Biochemist: The target is a KIX domain-containing protein from Pectinophora gossypiella: MSGHIQSTELKHWHETVPNELRQHLVHTIVQSIIPGTQKATLIEPRLQNVVNFARSIEEDYYAASSSRSEYYRCIADKVYQFVKEMENIREGCRNQDIYEDITDRLARL

The starting design is a 77-residue minibinder: MKEKFLKLIKKIRKEIDKEIAEEILDFFKKNGEEFLEILYEFLADVYEDAKDDKEKFKRFVKFFLSILEYYKKLKNQ

In silico complex, binder last:
Amino acid sequence: MSGHIQSTELKHWHETVPNELRQHLVHTIVQSIIPGTQKATLIEPRLQNVVNFARSIEEDYYAASSSRSEYYRCIADKVYQFVKEMENIREGCRNQDIYEDITDRLARL
Amino acid sequence: MKEKFLKLIKKIRKEIDKEIAEEILDFFKKNGEEFLEILYEFLADVYEDAKDDKEKFKRFVKFFLSILEYYKKLKNQ
């Protein structure tokens, strides 16, 4: 009885989160790293490392969360974390090389 | 569920922020009771964790309402 929690029972909330919403959340994470990005820019080759990184974050939370509330809350926390980190980068970077700097910082995380 | 939801909104309005409580109510009034369960589930979850950090709570709620707005757009497509 105890300890027989099936992973499929923990994943039933996945049915309430459509794939289109998941992709929207990936895009939202990308925007928190690179403000002003549009969905069309997700196919930009120079941004693919950022997109892959954001997708892996979303995939980890989707797999690990035990409820949709936890899933949304974890993503909200991560988005806020990136917004604050990018504010620090902009204060230290006065030219238009922000994409290169973002990529370097994400590689160290 | 509706009674519990409205009671929670009164707590948020009194203890956290009047404007965010009205924002939640406005969303509920505009979009109907189909969002009642998900709104209550989320608000109850984050209220206990973030009630001592009002700015964090407001940030979570605004993010969550933006998710629901997007979900509504998907249903209208």

Where do they meet?

Structural biologist: Binder helices 3 and 4 lie against a mostly helical site. The target offers hydrophobic surface at Leu21, Leu25, Tyr72, Ile75 and Ala76, with charges at Glu20, Arg68, Arg73 and Asp77. All structures and binding outcomes here are computed, not measured.

Biochemist: What happens to the binder with Arg59 to Lys, Tyr71 to Val and Leu74 to Phe?

Structural biologist: On helix 4, Arg59 touches target Tyr80, Tyr71 target Pro18, and Leu74 target Glu20 and Leu21. The mutant scores far below the start. The model cannot place it reliably, so contacts offer no explanation.

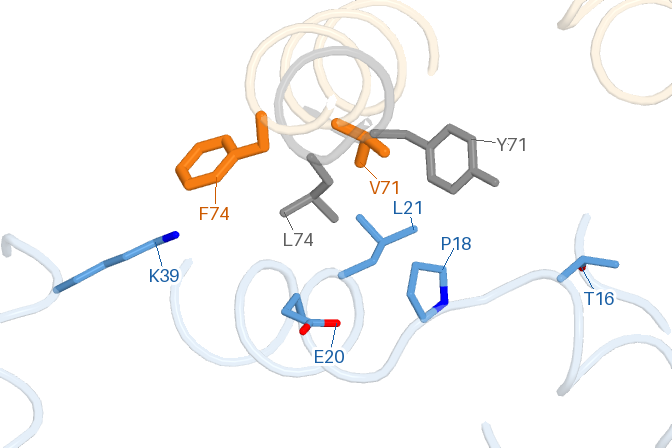
Leu74 to Phe and Tyr71 to Val are overlaid on the earlier pose near target Pro18, Glu20 and Leu21, with old side chains gray, new ones orange and target residues blue. Dashes in these pictures mark polar contacts in a single prediction; the text counts only contacts that most of the models share.

Biochemist: And Phe42 to His with Tyr70 to His?

Structural biologist: Phe42, on helix 3, rests against target Tyr72, and Tyr70, on helix 4, against target Leu21 and His24. This ranks far worse, with no dependable pose. Smaller, more polar rings may cover that surface poorly.

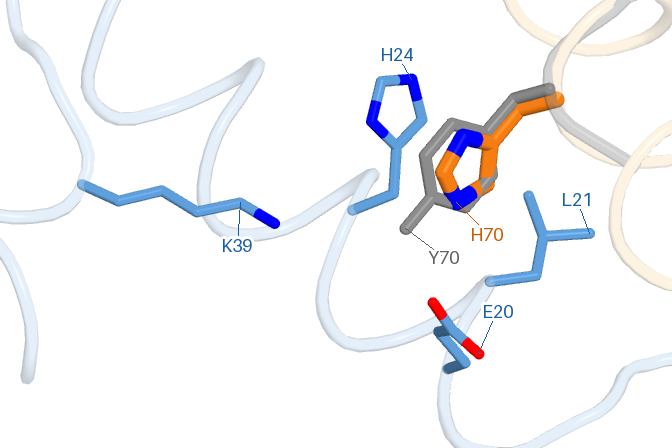
Tyr70 to His is shown near target Leu21 and His24.

Biochemist: What about Ile38 to Met, Glu41 to Leu and Tyr70 to Trp?

Structural biologist: On helix 3, Ile38 touches target Arg68 and Glu41 forms a salt bridge with it; Tyr70 meets target Leu21 and His24. The set is predicted to be strongly deleterious. Met38 keeps its contact and Trp70 adds target Glu20, but Leu41 cannot pair with a charge, and binder Tyr71 leaves target Pro18. Either loss could contribute.

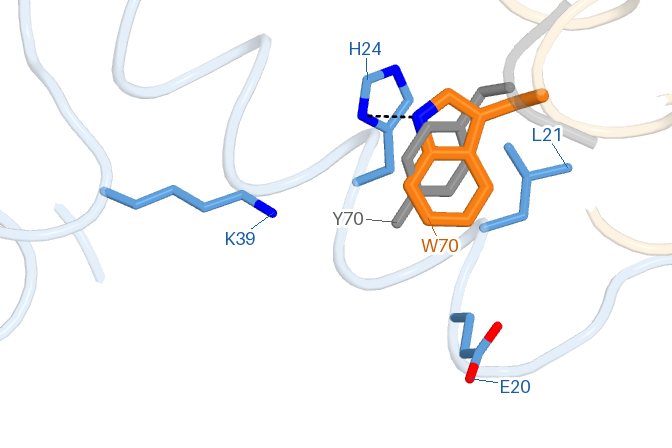
Tyr70 to Trp is shown with target Glu20, Leu21 and His24.

Biochemist: How about Ile38 to Thr and Asp45 to Ser?

Structural biologist: Ile38 lies against target Arg68, while Asp45, also on helix 3, pairs with target Arg73. By the model, this mutant is much less likely to bind. Its placement is uncertain, but removing the charge facing Arg73 is a plausible cost.

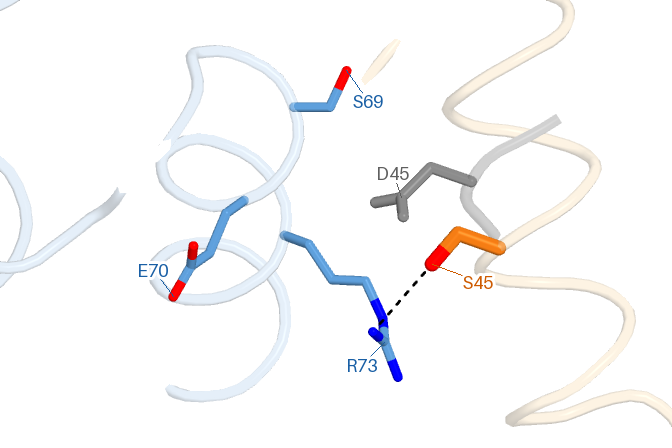
Asp45 to Ser appears beside target Ser69 and Arg73.

Biochemist: What does Lys56 to Arg do?

Structural biologist: Lys56, on helix 4, only grazes target Asp77. The mutation is predicted to stabilize the complex, giving the best design so far. Arg56 forms a salt bridge with Asp77, probably helped by its longer reach and broad charged tip. Binder Asp49 also pairs with target Arg73 and Phe42 gains target Ser69, though Phe63 loses target Thr28.

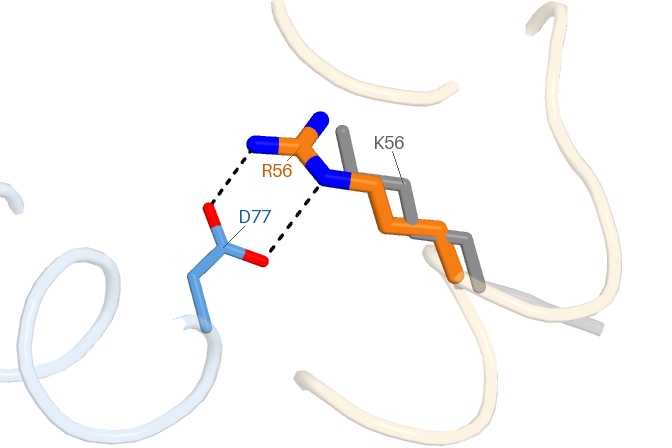
Lys56 to Arg is shown opposite target Asp77.

Biochemist: Keeping Arg56, what about Asp49 to Asn and Phe63 to Val?

Structural biologist: Asp49 has that bridge to target Arg73, and Phe63, on helix 4, covers target Leu25, Ile75 and Ala76. The mutant ranks far worse. Asn49 touches Arg73 without the charge pairing, and Val63 reaches only Ala76. Both lost attraction and lost hydrophobic coverage may matter.

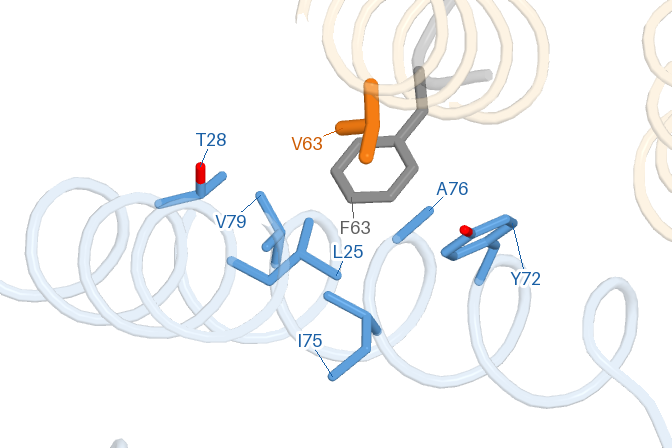
Phe63 to Val appears among target Leu25, Ile75 and Ala76.

Biochemist: And Ile38 to Asp with Tyr70 to Phe?

Structural biologist: Ile38 touches target Arg68; Tyr70 contacts target Leu21 and His24 and hydrogen-bonds to target Lys39. The pair scores above the best design so far, and both mutations are kept. Asp38 makes a salt bridge with Arg68. Phe70 gives up the hydrogen bond but keeps the ring contacts and adds target Glu20, while binder Phe63 gains target Tyr72. Charge pairing or packing could explain the gain.

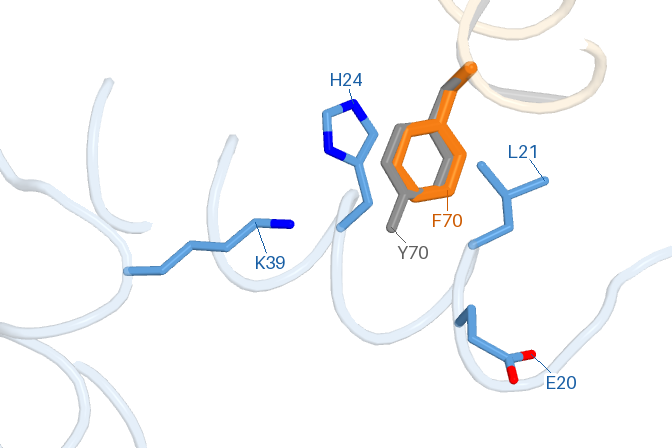
Tyr70 to Phe is shown with target Glu20, Leu21, His24 and Lys39.

Biochemist: What follows from Glu41 to Asp, Asp49 to His and Tyr71 to Ile?

Structural biologist: Glu41 now only brushes target Arg68, and Asp49 pairs with target Arg73. Tyr71 touches target Pro18 and hydrogen-bonds to the backbone of target Thr16. This ranks better and becomes the best design so far. Asp41 and Ile71 just skim target Ser69 and Leu21, respectively. His49 lies against Arg73, which regains its bridge to binder Asp45. That may be the better pairing, though no mutation is isolated.

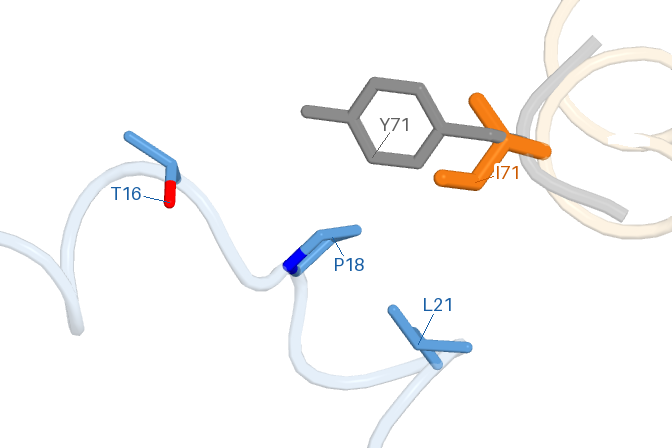
Tyr71 to Ile appears near target Thr16, Pro18 and Leu21.

Biochemist: On that design, what about Asp45 to Glu?

Structural biologist: Asp45 touches target Ser69 and bridges to target Arg73. The mutation is predicted to destabilize the complex greatly. Glu45 keeps both interactions, so the contacts don't explain it; perhaps the extra methylene fits awkwardly.

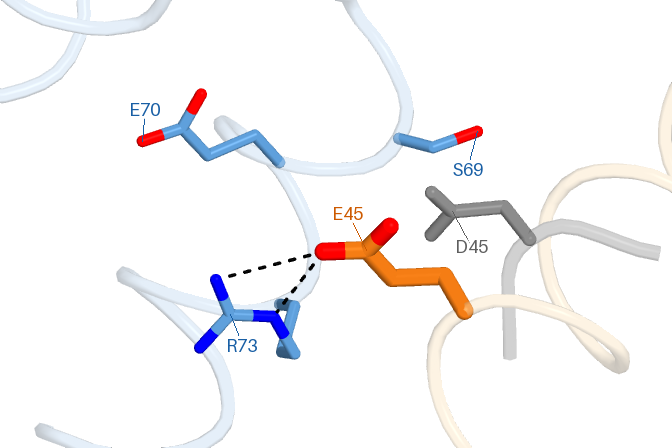
Asp45 to Glu is shown beside target Ser69 and Arg73.

Biochemist: And Ile71 to Leu?

Structural biologist: Ile71 makes only glancing contact with target Leu21. The change is predicted to be neutral, so isoleucine stays. Leu71 settles against target Pro18 and Leu21, suggesting that extra packing here adds little.

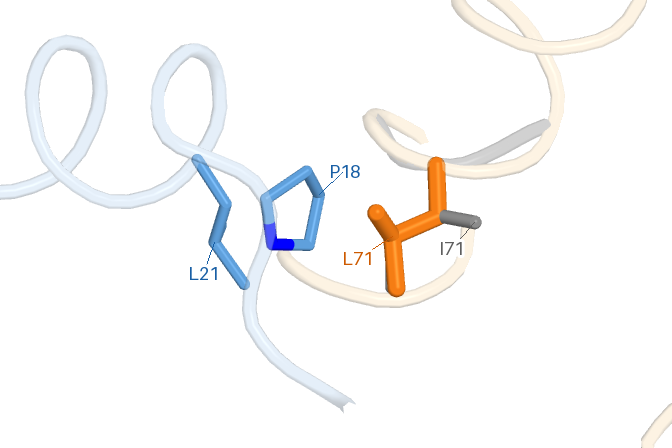
Ile71 to Leu appears with target Pro18 and Leu21.

Biochemist: How do Phe42 to Ile, Val46 to Leu and Arg56 to Glu fare?

Structural biologist: Phe42 contacts target Ser69 and Tyr72, Val46 touches target Arg73, and Arg56 pairs with target Asp77. The mutant scores far below the best design so far. Leu46 keeps its contact, but Ile42 loses Tyr72 and Glu56 puts a negative charge beside Asp77. Repulsion and lost aromatic packing are both likely costs.

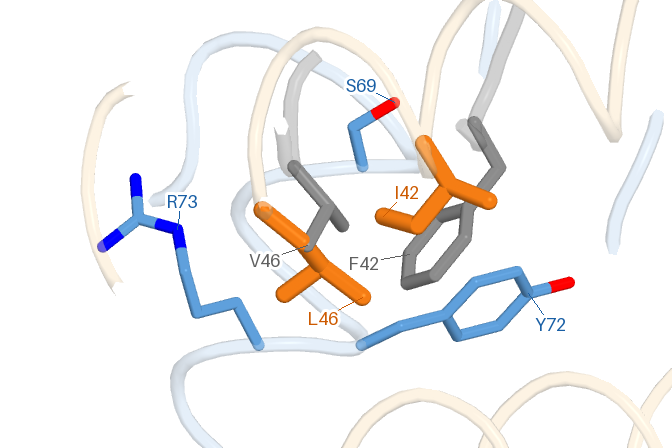
Phe42 to Ile and Val46 to Leu are shown with target Ser69, Tyr72 and Arg73.

Biochemist: What about Ile67 to Phe?

Structural biologist: Ile67, on helix 4, nestles among target Leu21, Leu25 and Tyr72. The model finds this mutant much less likely to bind and gives no reliable pose. The ring is probably too bulky for that space.

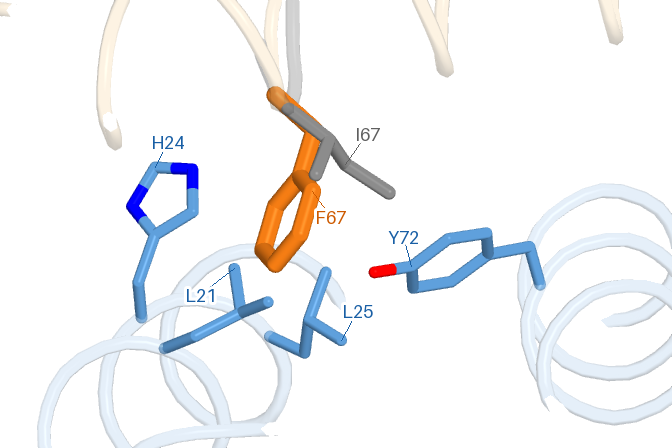
Ile67 to Phe is overlaid on the earlier pose among target Leu21, Leu25 and Tyr72.

Biochemist: And Phe60 to Trp, Ile67 to Val and Phe70 to Arg?

Structural biologist: Phe60 covers target Arg73, Ala76 and Asp77; Ile67 meets target Leu21, Leu25 and Tyr72; Phe70 meets target Glu20, Leu21 and His24. This ranks far worse. Trp60 keeps its partners, but Val67 loses Leu25 and Arg70 loses Glu20. Thinner hydrophobic coverage may be responsible.

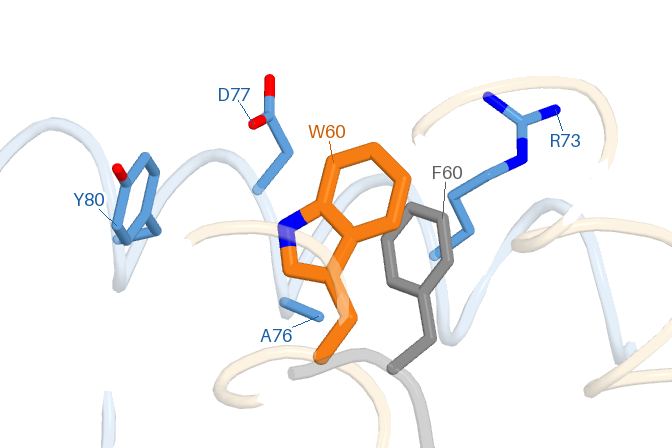
Phe60 to Trp appears against target Arg73, Ala76 and Asp77.

Biochemist: What of Arg56 to Tyr, Phe70 to Ser and Leu74 to His?

Structural biologist: Arg56 bridges to target Asp77, Phe70 covers target Glu20, Leu21 and His24, and Leu74 also touches Glu20. Together the mutations are predicted to be highly deleterious. No trustworthy pose emerges, but losing both a charge and a packing ring could account for it.

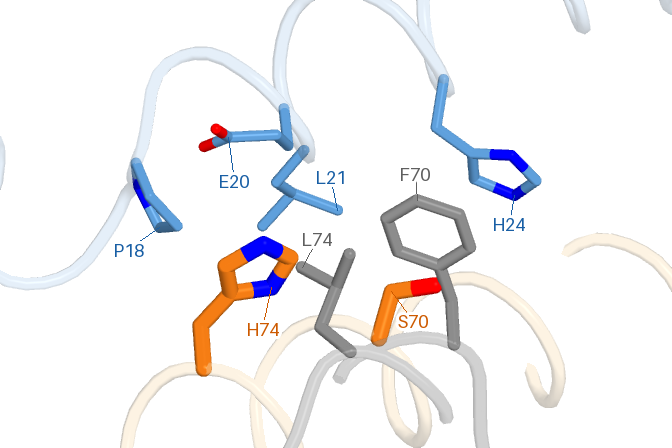
Phe70 to Ser and Leu74 to His are shown near target Glu20, Leu21 and His24.

Biochemist: How about Phe42 to Asp, Asp45 to Tyr and Ile71 to Trp?

Structural biologist: Phe42 touches target Ser69 and Tyr72, Asp45 pairs with target Arg73, and Ile71 grazes target Leu21. The mutant ranks far worse. The binder shifts, and Trp71 contacts target Thr16, Pro18 and Leu21 and hydrogen-bonds to Tyr72. However, Asp42 has no lasting partner, Tyr45 lacks the salt bridge, and binder Val46, His49 and Phe60 leave Arg73. Those losses apparently outweigh the gains.

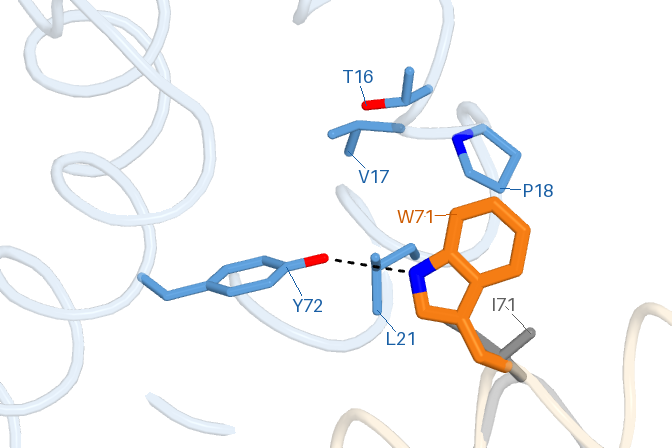
Ile71 to Trp appears with target Thr16, Pro18, Leu21 and Tyr72.

Biochemist: And Arg59 to Ser with Ile67 to Leu?

Structural biologist: Arg59 rests on target Tyr80, and Ile67 on target Leu21, Leu25 and Tyr72. The pair scores about level with the best design so far and is not kept. Both new residues retain those partners, suggesting that leucine's similar size suits position 67. A new salt bridge from binder Glu55 to target Lys84 could also offset losses elsewhere.

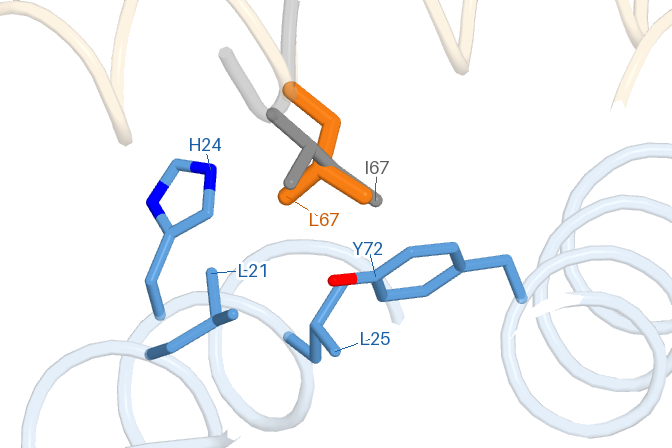
Ile67 to Leu is shown among target Leu21, Leu25 and Tyr72.

Biochemist: What about Phe63 to Asp, Phe70 to Asn and Ile71 to Ser?

Structural biologist: Phe63 covers target Leu25, Ile75 and Ala76, Phe70 covers target Glu20, Leu21 and His24, and Ile71 brushes Leu21. This is predicted to destabilize the complex severely, and the pose is unresolved. Small polar or charged groups probably suit that largely hydrophobic surface poorly.

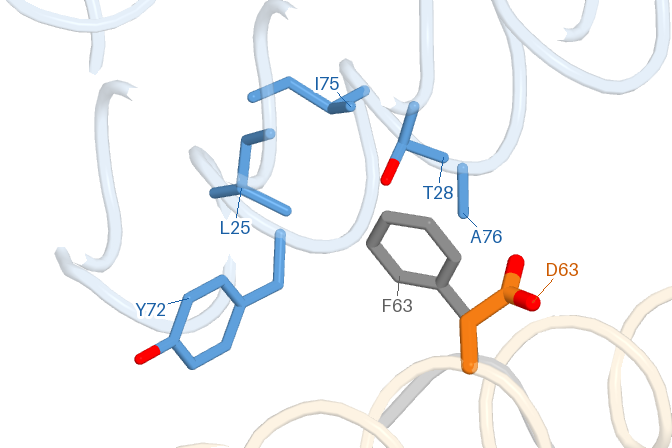
Phe63 to Asp is overlaid on the earlier pose near target Leu25, Ile75 and Ala76.

Biochemist: And Phe60 to His with Phe63 to Tyr?

Structural biologist: Phe60 lies on target Arg73, Ala76 and Asp77, and Phe63 on target Leu25, Ile75 and Ala76. The mutant scores far below the best design so far. His60 leaves Arg73 and hydrogen-bonds to Asp77, while Tyr63 hydrogen-bonds to the backbone of target Tyr72. These bonds may not repay the cost of taking polar groups out of water.

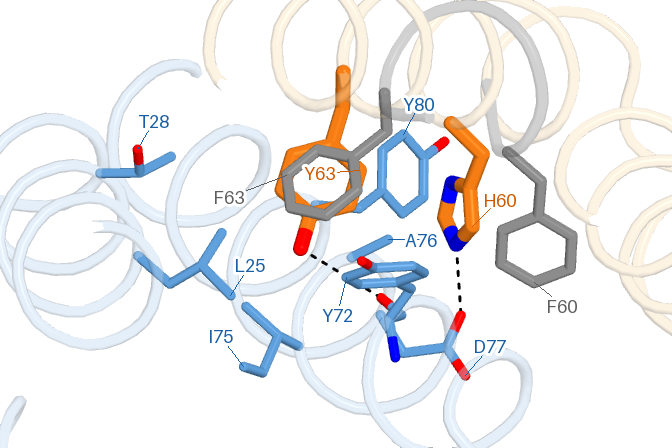
Phe63 to Tyr and Phe60 to His appear with target Leu25, Tyr72, Ala76 and Asp77.

Biochemist: Which design is best overall?

Structural biologist: It combines Ile38 to Asp, Glu41 to Asp, Asp49 to His, Lys56 to Arg, Tyr70 to Phe and Tyr71 to Ile, and ranks far better than the start: MKEKFLKLIKKIRKEIDKEIAEEILDFFKKNGEEFLEDLYDFLADVYEHAKDDKERFKRFVKFFLSILEFIKKLKNQ

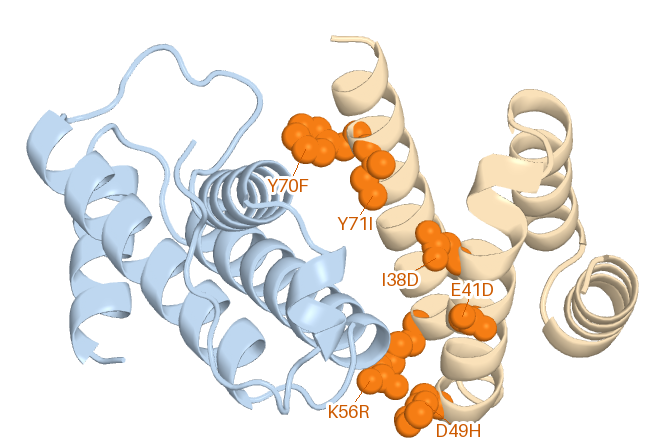
The final complex shows the target in pale blue and the binder in pale orange, with side chains that differ from the start as orange spheres.

Biochemist: So what does this target want from a binder?

Structural biologist: The predictions favor a hydrophobic center flanked by matched charges. Binder Phe42 and Phe64 meet target Tyr72, Phe60 and Phe63 cover the area around target Ala76, and Phe70 covers target Leu21 and His24. Binder position 67 suits an aliphatic side chain the size of isoleucine or leucine. Around these, the model favors binder Asp38 facing target Arg68, Asp45 facing target Arg73, and Arg56 facing target Asp77; only Arg56 shows a predicted gain in isolation.

The predictions argue against a bulky ring at binder position 67 or a longer acid at 45. Less directly, since those mutations come in groups, they disfavor a negative charge at 56 and smaller or more polar replacements for the interface phenylalanines, even where new hydrogen bonds form.